Researcher: The target is a bacterial GIY-YIG domain-containing protein: MNKSSYVYILASGLNGTLYVGVTSNLIKRVWQHREGLADGFSKQYGVKNLVWYEVHAEIAEAIRREKQIKKWDRRWKLELIQKSNPRWLDLYADITS

The starting nanobody, numbered sequentially along its chain, is: EVQLVESGGGLVQPGRSLTLSCAASGSISSLKYMGWYRQAPGKQRELVAAIFRDDTIYADSVKGRFTISRDNAKNSIYLQMNSLRPEDTALYYCARVEFRGGWRYYWGQGTQVTVSS

Structure prediction before any mutation:
Amino acid sequence: MNKSSYVYILASGLNGTLYVGVTSNLIKRVWQHREGLADGFSKQYGVKNLVWYEVHAEIAEAIRREKQIKKWDRRWKLELIQKSNPRWLDLYADITS
Amino acid sequence: EVQLVESGGGLVQPGRSLTLSCAASGSISSLKYMGWYRQAPGKQRELVAAIFRDDTIYADSVKGRFTISRDNAKNSIYLQMNSLRPEDTALYYCARVEFRGGWRYYWGQGTQVTVSS
């Protein structure tokens, strides 16, 4: 499996500000966000904790999904997070193990 | 406990090169995330370059001029700094980062780099 694509949600903390993104390299992209190298919004609002992600086989699927999620009302994004990660733990340790 | 010791700083003229070294000592089973950060007077500490597994990241201001590398046998990372500019003047810190319970940064004492005529 040489390339998977990921849709992900970052949060500034529990019930915090959210950022939705898409990438082919989740580990590196979250790392870039954490270090303030990826996106002005995430840097400005301290949106650094990986709270949710979803794997797709193709980048086109991931992009469509990311655009869909970006358009959701906040409550639907929260429901997505809370379904799999009710304590809003930073998942970065899990994806790097 | 892991200790980080930076070396290689000094005073150099603009356009010159310098290599920083950071040796990790103590009980280390593996070093996953290591990086170089710097702090100029009156500014916040900022990332310069970091290495994690097979990936590297660089601050935009140093891309193409600085190169981070790792020597696992020596438990060391290096920062090759080419085409140095006065704005690179700062105290340079080696860092190790762990991801358990959030992002935890462990810092060395720093080595001073001064780029001046």

Modeller: Every structure and every effect on binding here is a computational prediction, not a measurement.

Researcher: What happens with A50S in the binder's CDR2 and Y105F in CDR3?

Modeller: The variant ranks far lower than the start, which stays. In the starting binder, Ala50 rests against target Trp31 and Tyr105 hydrogen-bonds to target Glu35. Serine puts a polar group beside the indole, and phenylalanine lacks the bonding hydroxyl. Either could hurt, but the variant has no reliable pose to inspect.

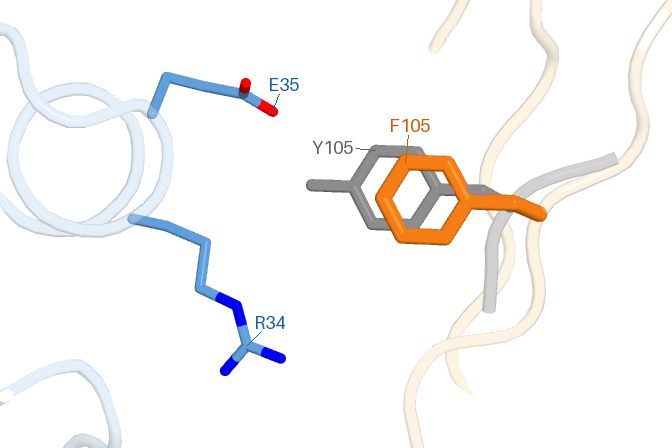
Y105F is laid onto the starting pose near target Arg34 and Glu35, with the old side chain gray, the new one orange and target residues blue. Throughout, dashed lines are the polar contacts of just the one model drawn; the description keeps to bonds found in a majority of the models.

Researcher: And R53Y in CDR2 with F99Y in CDR3?

Modeller: That pair is computed to be strongly unfavorable. Binder Arg53 originally hydrogen-bonds to the backbone of target Thr96, while binder Phe99 lies against target Tyr92 and Ala93. The mutations trade a flexible cation for a ring and add a hydroxyl at position 99. With the new placement uncertain, neither can be singled out.

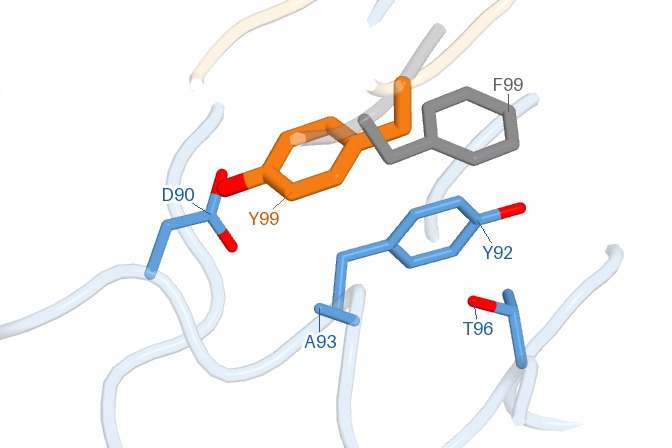
F99Y is shown with target Asp90, Tyr92, Ala93 and Thr96.

Researcher: How about Y33I in CDR1 and W103Y in CDR3?

Modeller: It is predicted to bind much more weakly. Binder Tyr33 hydrogen-bonds to target Trp31 and Glu35, which an isoleucine side chain cannot do. Binder Trp103 spans target Trp31, Arg34 and Tyr92 and hydrogen-bonds to Asp90. A smaller ring may cover that patch poorly, though no dependable complex emerges.

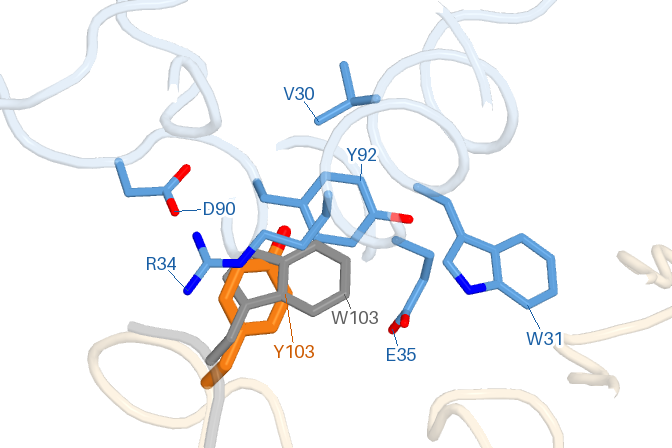
W103Y is overlaid on the starting pose beside target Val30, Trp31, Arg34, Glu35, Asp90 and Tyr92.

Researcher: What if Y105F comes with F52D in CDR2?

Modeller: This also ranks far lower, and its placement is unresolved. Binder Phe52 sits among target Ile27, Trp31, Tyr92 and Thr96, a largely nonpolar patch where burying a carboxylate is probably costly. The hydroxyl that bonds to target Glu35 is removed too, so both mutations are suspects.

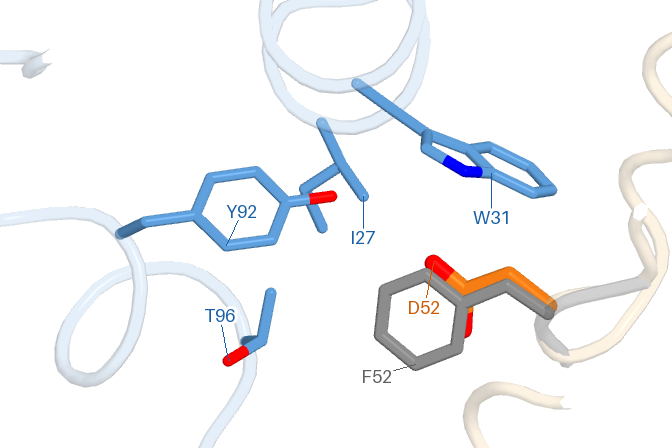
F52D is superimposed on the starting pose among target Ile27, Trp31, Tyr92 and Thr96.

Researcher: What do R53I and F99L do?

Modeller: They are computed to be very unfavorable, so the start remains the best design so far. Isoleucine has no side-chain donor for the backbone of target Thr96, and leucine offers target Tyr92 no aromatic ring. Without a trustworthy pose, these are only possible causes.

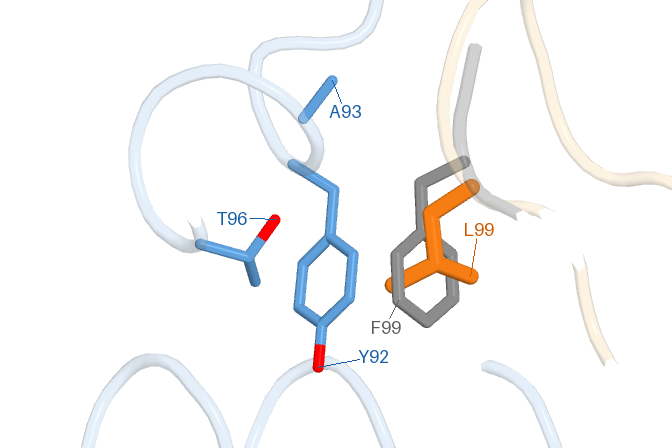
F99L is laid onto the starting pose near target Tyr92, Ala93 and Thr96.

Researcher: And Y33M together with D55I in CDR2?

Modeller: This variant is predicted to bind far more tightly and becomes the best design so far. Binder Met33 gives up the tyrosine's hydrogen bonds but keeps contact with target Trp31 and reaches Tyr92. Where binder Asp55 touched only target Lys28, isoleucine also meets target Ile27. Nonpolar side chains plausibly suit this helical surface, including the lysine's hydrocarbon stem, though the credit cannot be divided. Elsewhere, binder Arg53 gains a hydrogen bond to the backbone of target Ser97, and binder Val97 and Phe99 meet target Trp31 and Asp90, respectively.

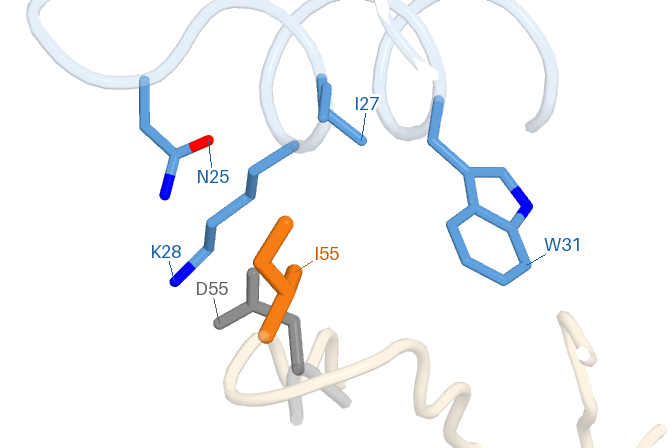
D55I is shown with target Asn25, Ile27, Lys28 and Trp31.

Researcher: Building on that, what about V97I and G101S in CDR3?

Modeller: The variant ranks higher, and both mutations carry forward. Binder residue 97 leaves target Trp31 and only grazes Glu35, while residue 101 has no consistent target contact before or after. The benefit may be indirect: binder Ile55 now reaches target Trp31, and target Thr96 gains contact with binder Phe99 and a hydrogen bond from binder Arg100. However, the recent links from binder Met33, Arg53 and Phe99 to target Tyr92, Ser97 and Asp90 disappear.

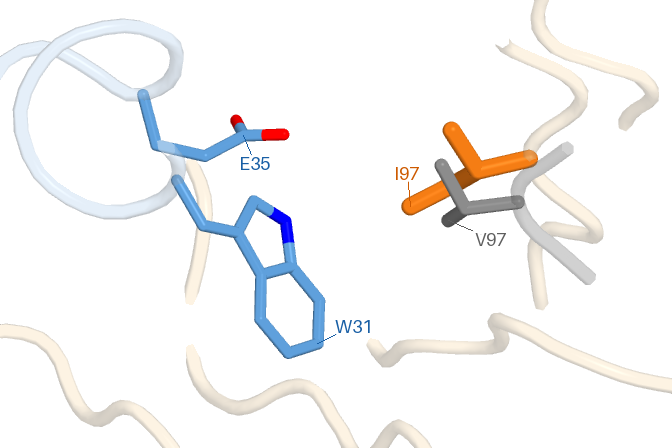
V97I appears beside target Trp31 and Glu35.

Researcher: How do I55Q and R100M fare?

Modeller: They rank far below the best design so far. Binder Gln55 hydrogen-bonds to target Asn25 but abandons Ile27, Lys28 and Trp31. Binder Met100 loses the arginine's bond to target Thr96 and most of its contact with Ala93. The new polar contact apparently cannot repay those losses.

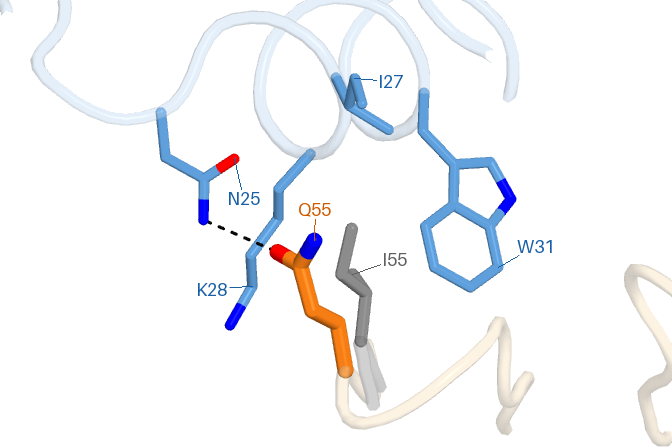
I55Q is drawn with target Asn25, Ile27, Lys28 and Trp31.

Researcher: What about A59Y in CDR2 with F99T?

Modeller: Predicted binding is essentially unchanged, and neither is kept. Binder Tyr59 settles against target Leu37, which alanine only brushed. Binder Thr99 keeps target Tyr92 but loses Thr96, and several other contacts come and go. Gains may offset losses, or both mutations may matter little. In this setting, position 99 can manage without a ring.

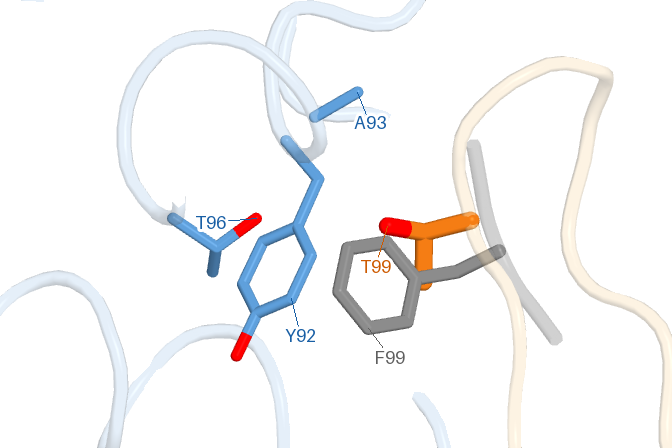
F99T is shown near target Tyr92, Ala93 and Thr96.

Researcher: And F99N with Y105V?

Modeller: That combination is computed to be unfavorable. Binder Asn99 leaves target Tyr92, touching Ala93 and hydrogen-bonding to Thr96 instead. Binder Val105 loses the bond to target Glu35 and makes no lasting contact. Every variant so far without that hydroxyl ranks lower, which suggests it matters, although each has a second mutation.

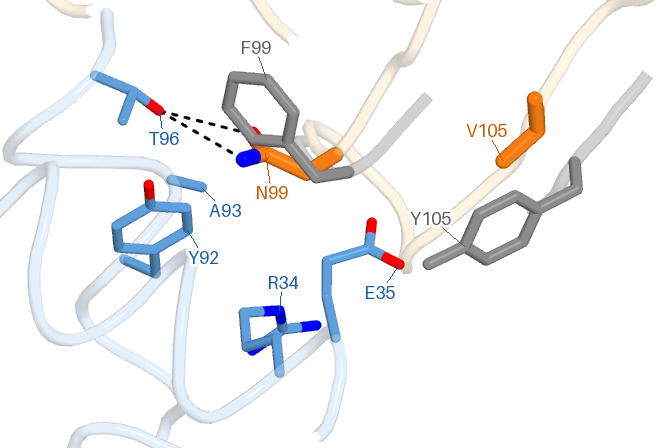
F99N and Y105V appear with target Arg34, Glu35, Tyr92, Ala93 and Thr96.

Researcher: What comes of M33F and W103F?

Modeller: The variant is predicted to bind more weakly. Binder Phe33 keeps target Trp31 and adds Tyr92 and Thr96, but binder Phe99 and Arg100 lose their hold on that threonine. Binder Phe103 still covers target Trp31, Arg34 and Tyr92, yet lacks the indole NH to bond with Asp90. The wider packing seems insufficient to replace what is lost.

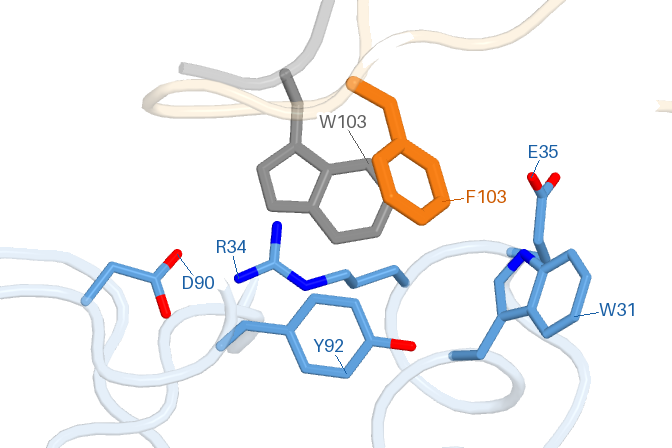
W103F is shown among target Trp31, Arg34, Glu35, Asp90 and Tyr92.

Researcher: Suppose CDR2 takes A50Y and F52Y?

Modeller: It ranks much lower. Binder Tyr50 still touches target Trp31. Binder Tyr52 keeps target Ile27 and Thr96 and bonds to the latter's backbone, but loses Trp31. Binder Met33 also leaves that tryptophan, binder Leu47 leaves target Leu37, and binder Arg53 loses its bond to target Thr96. The extra bulk may disturb a closely fitted cluster.

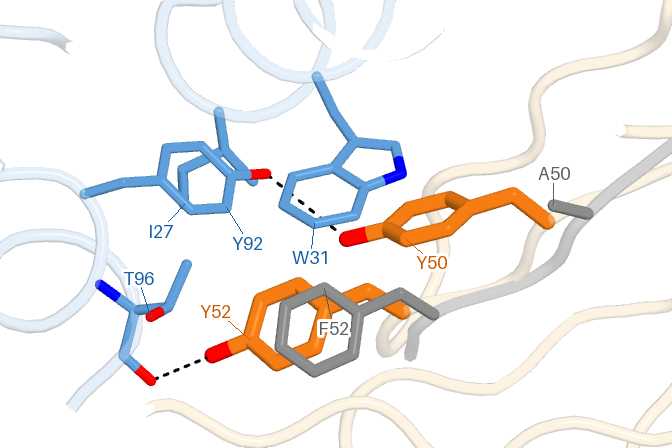
F52Y and A50Y are drawn with target Ile27, Trp31, Tyr92 and Thr96.

Researcher: How about I51V and I55V in the same loop?

Modeller: Weaker binding is predicted. Binder residue 51 only skims target Trp31 either way. Binder Val55 retains target Lys28 and Trp31 but no longer reaches Ile27. That makes the shorter side chain at 55 the likelier cause, though position 51 could affect the loop's support.

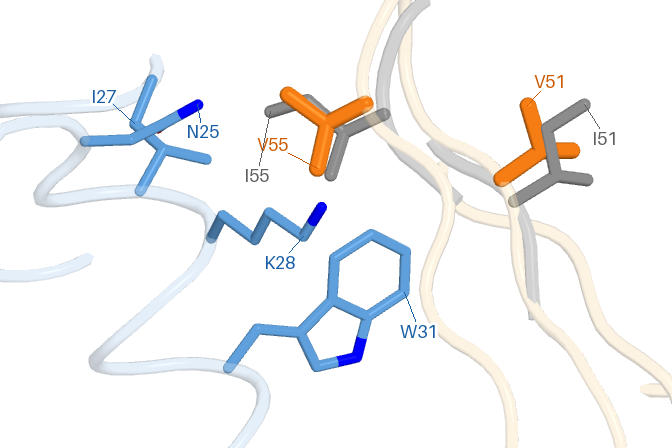
I55V and I51V appear near target Asn25, Ile27, Lys28 and Trp31.

Researcher: And M33H with I55D?

Modeller: The pair is computed to be strongly unfavorable. Binder His33 loses target Trp31 and merely brushes Thr96. Binder Asp55 exchanges its predecessor's packing on target Ile27, Lys28 and Trp31 for a hydrogen bond to Asn25, as glutamine does. Binder Arg100 also loses its bond to target Thr96. These polar replacements seem poorly matched to the nonpolar patch.

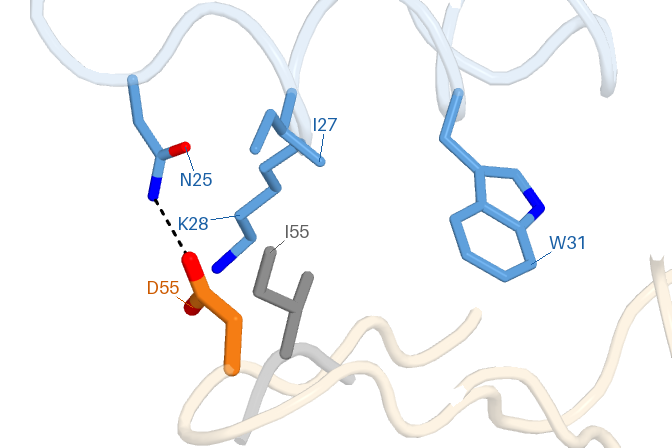
I55D is shown beside target Asn25, Ile27, Lys28 and Trp31.

Researcher: What do T56S and I57Y do in CDR2?

Modeller: They rank far lower, with no convincing placement on the target. In the best design so far, binder Thr56 hardly touches target Lys28, whereas binder Ile57 nestles among target Lys28, Trp31, Gln32 and Glu35. Tyrosine may be too large there, but serine's part cannot be separated.

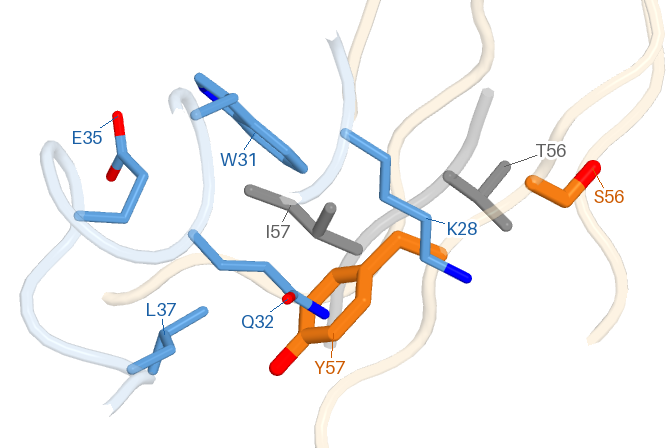
I57Y and T56S are drawn with target Lys28, Trp31, Gln32, Glu35 and Leu37.

Researcher: And I55D combined with W103F?

Modeller: This is predicted to bind far more weakly, and its pose is uncertain. Aspartate puts a charge where binder Ile55 covers target Ile27, Lys28 and Trp31, while phenylalanine removes the donor to target Asp90. Both probably contribute, in line with the other variants containing them.

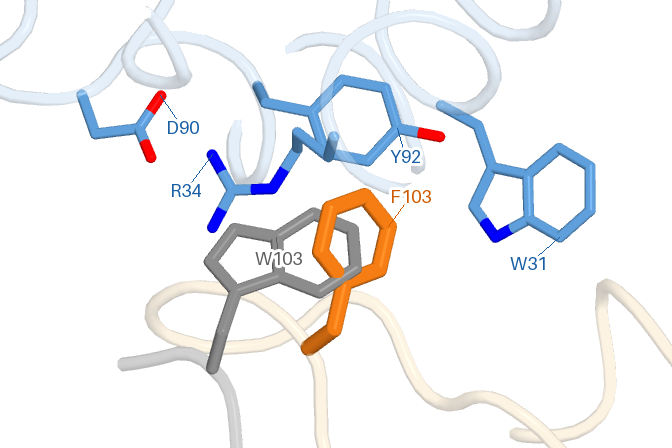
W103F appears with target Trp31, Arg34, Asp90 and Tyr92.

Researcher: Which design is best overall?

Modeller: The one carrying Y33M, D55I, V97I and G101S, which ranks far higher than the start and has a confidently predicted interface: EVQLVESGGGLVQPGRSLTLSCAASGSISSLKMMGWYRQAPGKQRELVAAIFRDITIYADSVKGRFTISRDNAKNSIYLQMNSLRPEDTALYYCARIEFRSGWRYYWGQGTQVTVSS

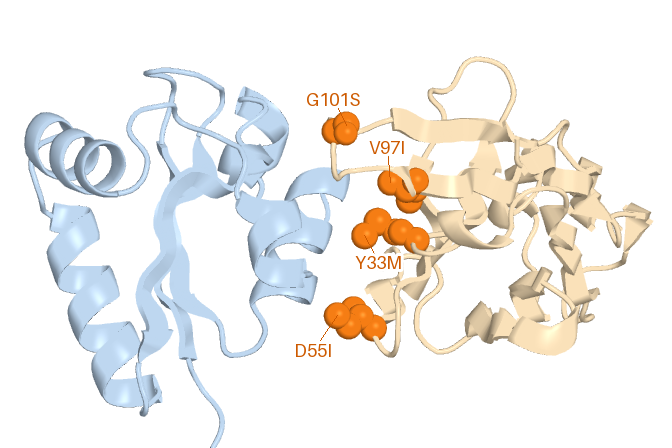
The final complex has the target in pale blue and the binder in pale orange, with side chains that differ from the start as orange spheres.

Researcher: So what does this target want from a binder?

Modeller: The predictions favor well-fitted nonpolar cover around target Trp31, supplied by binder Met33, Ala50, Phe52, Ile55, Ile57 and Trp103. At binder position 55, they favor a hydrophobic side chain long enough to reach target Ile27. Around that core, they favor keeping hydrogen bonds from binder Tyr105 to target Glu35, binder Trp103 to target Asp90, and binder Arg53 and Arg100 to target Thr96. The binder's framework Tyr37 and Leu47 also meet target Glu35 but are untested, and binder position 99 tolerates threonine in one pairing.

They disfavor polar side chains at binder position 55, aspartate at 52, extra bulk at 50, 52 and 57, and loss of the donors at 103 and 105. Since all mutations come in pairs, each single-position preference remains an inference.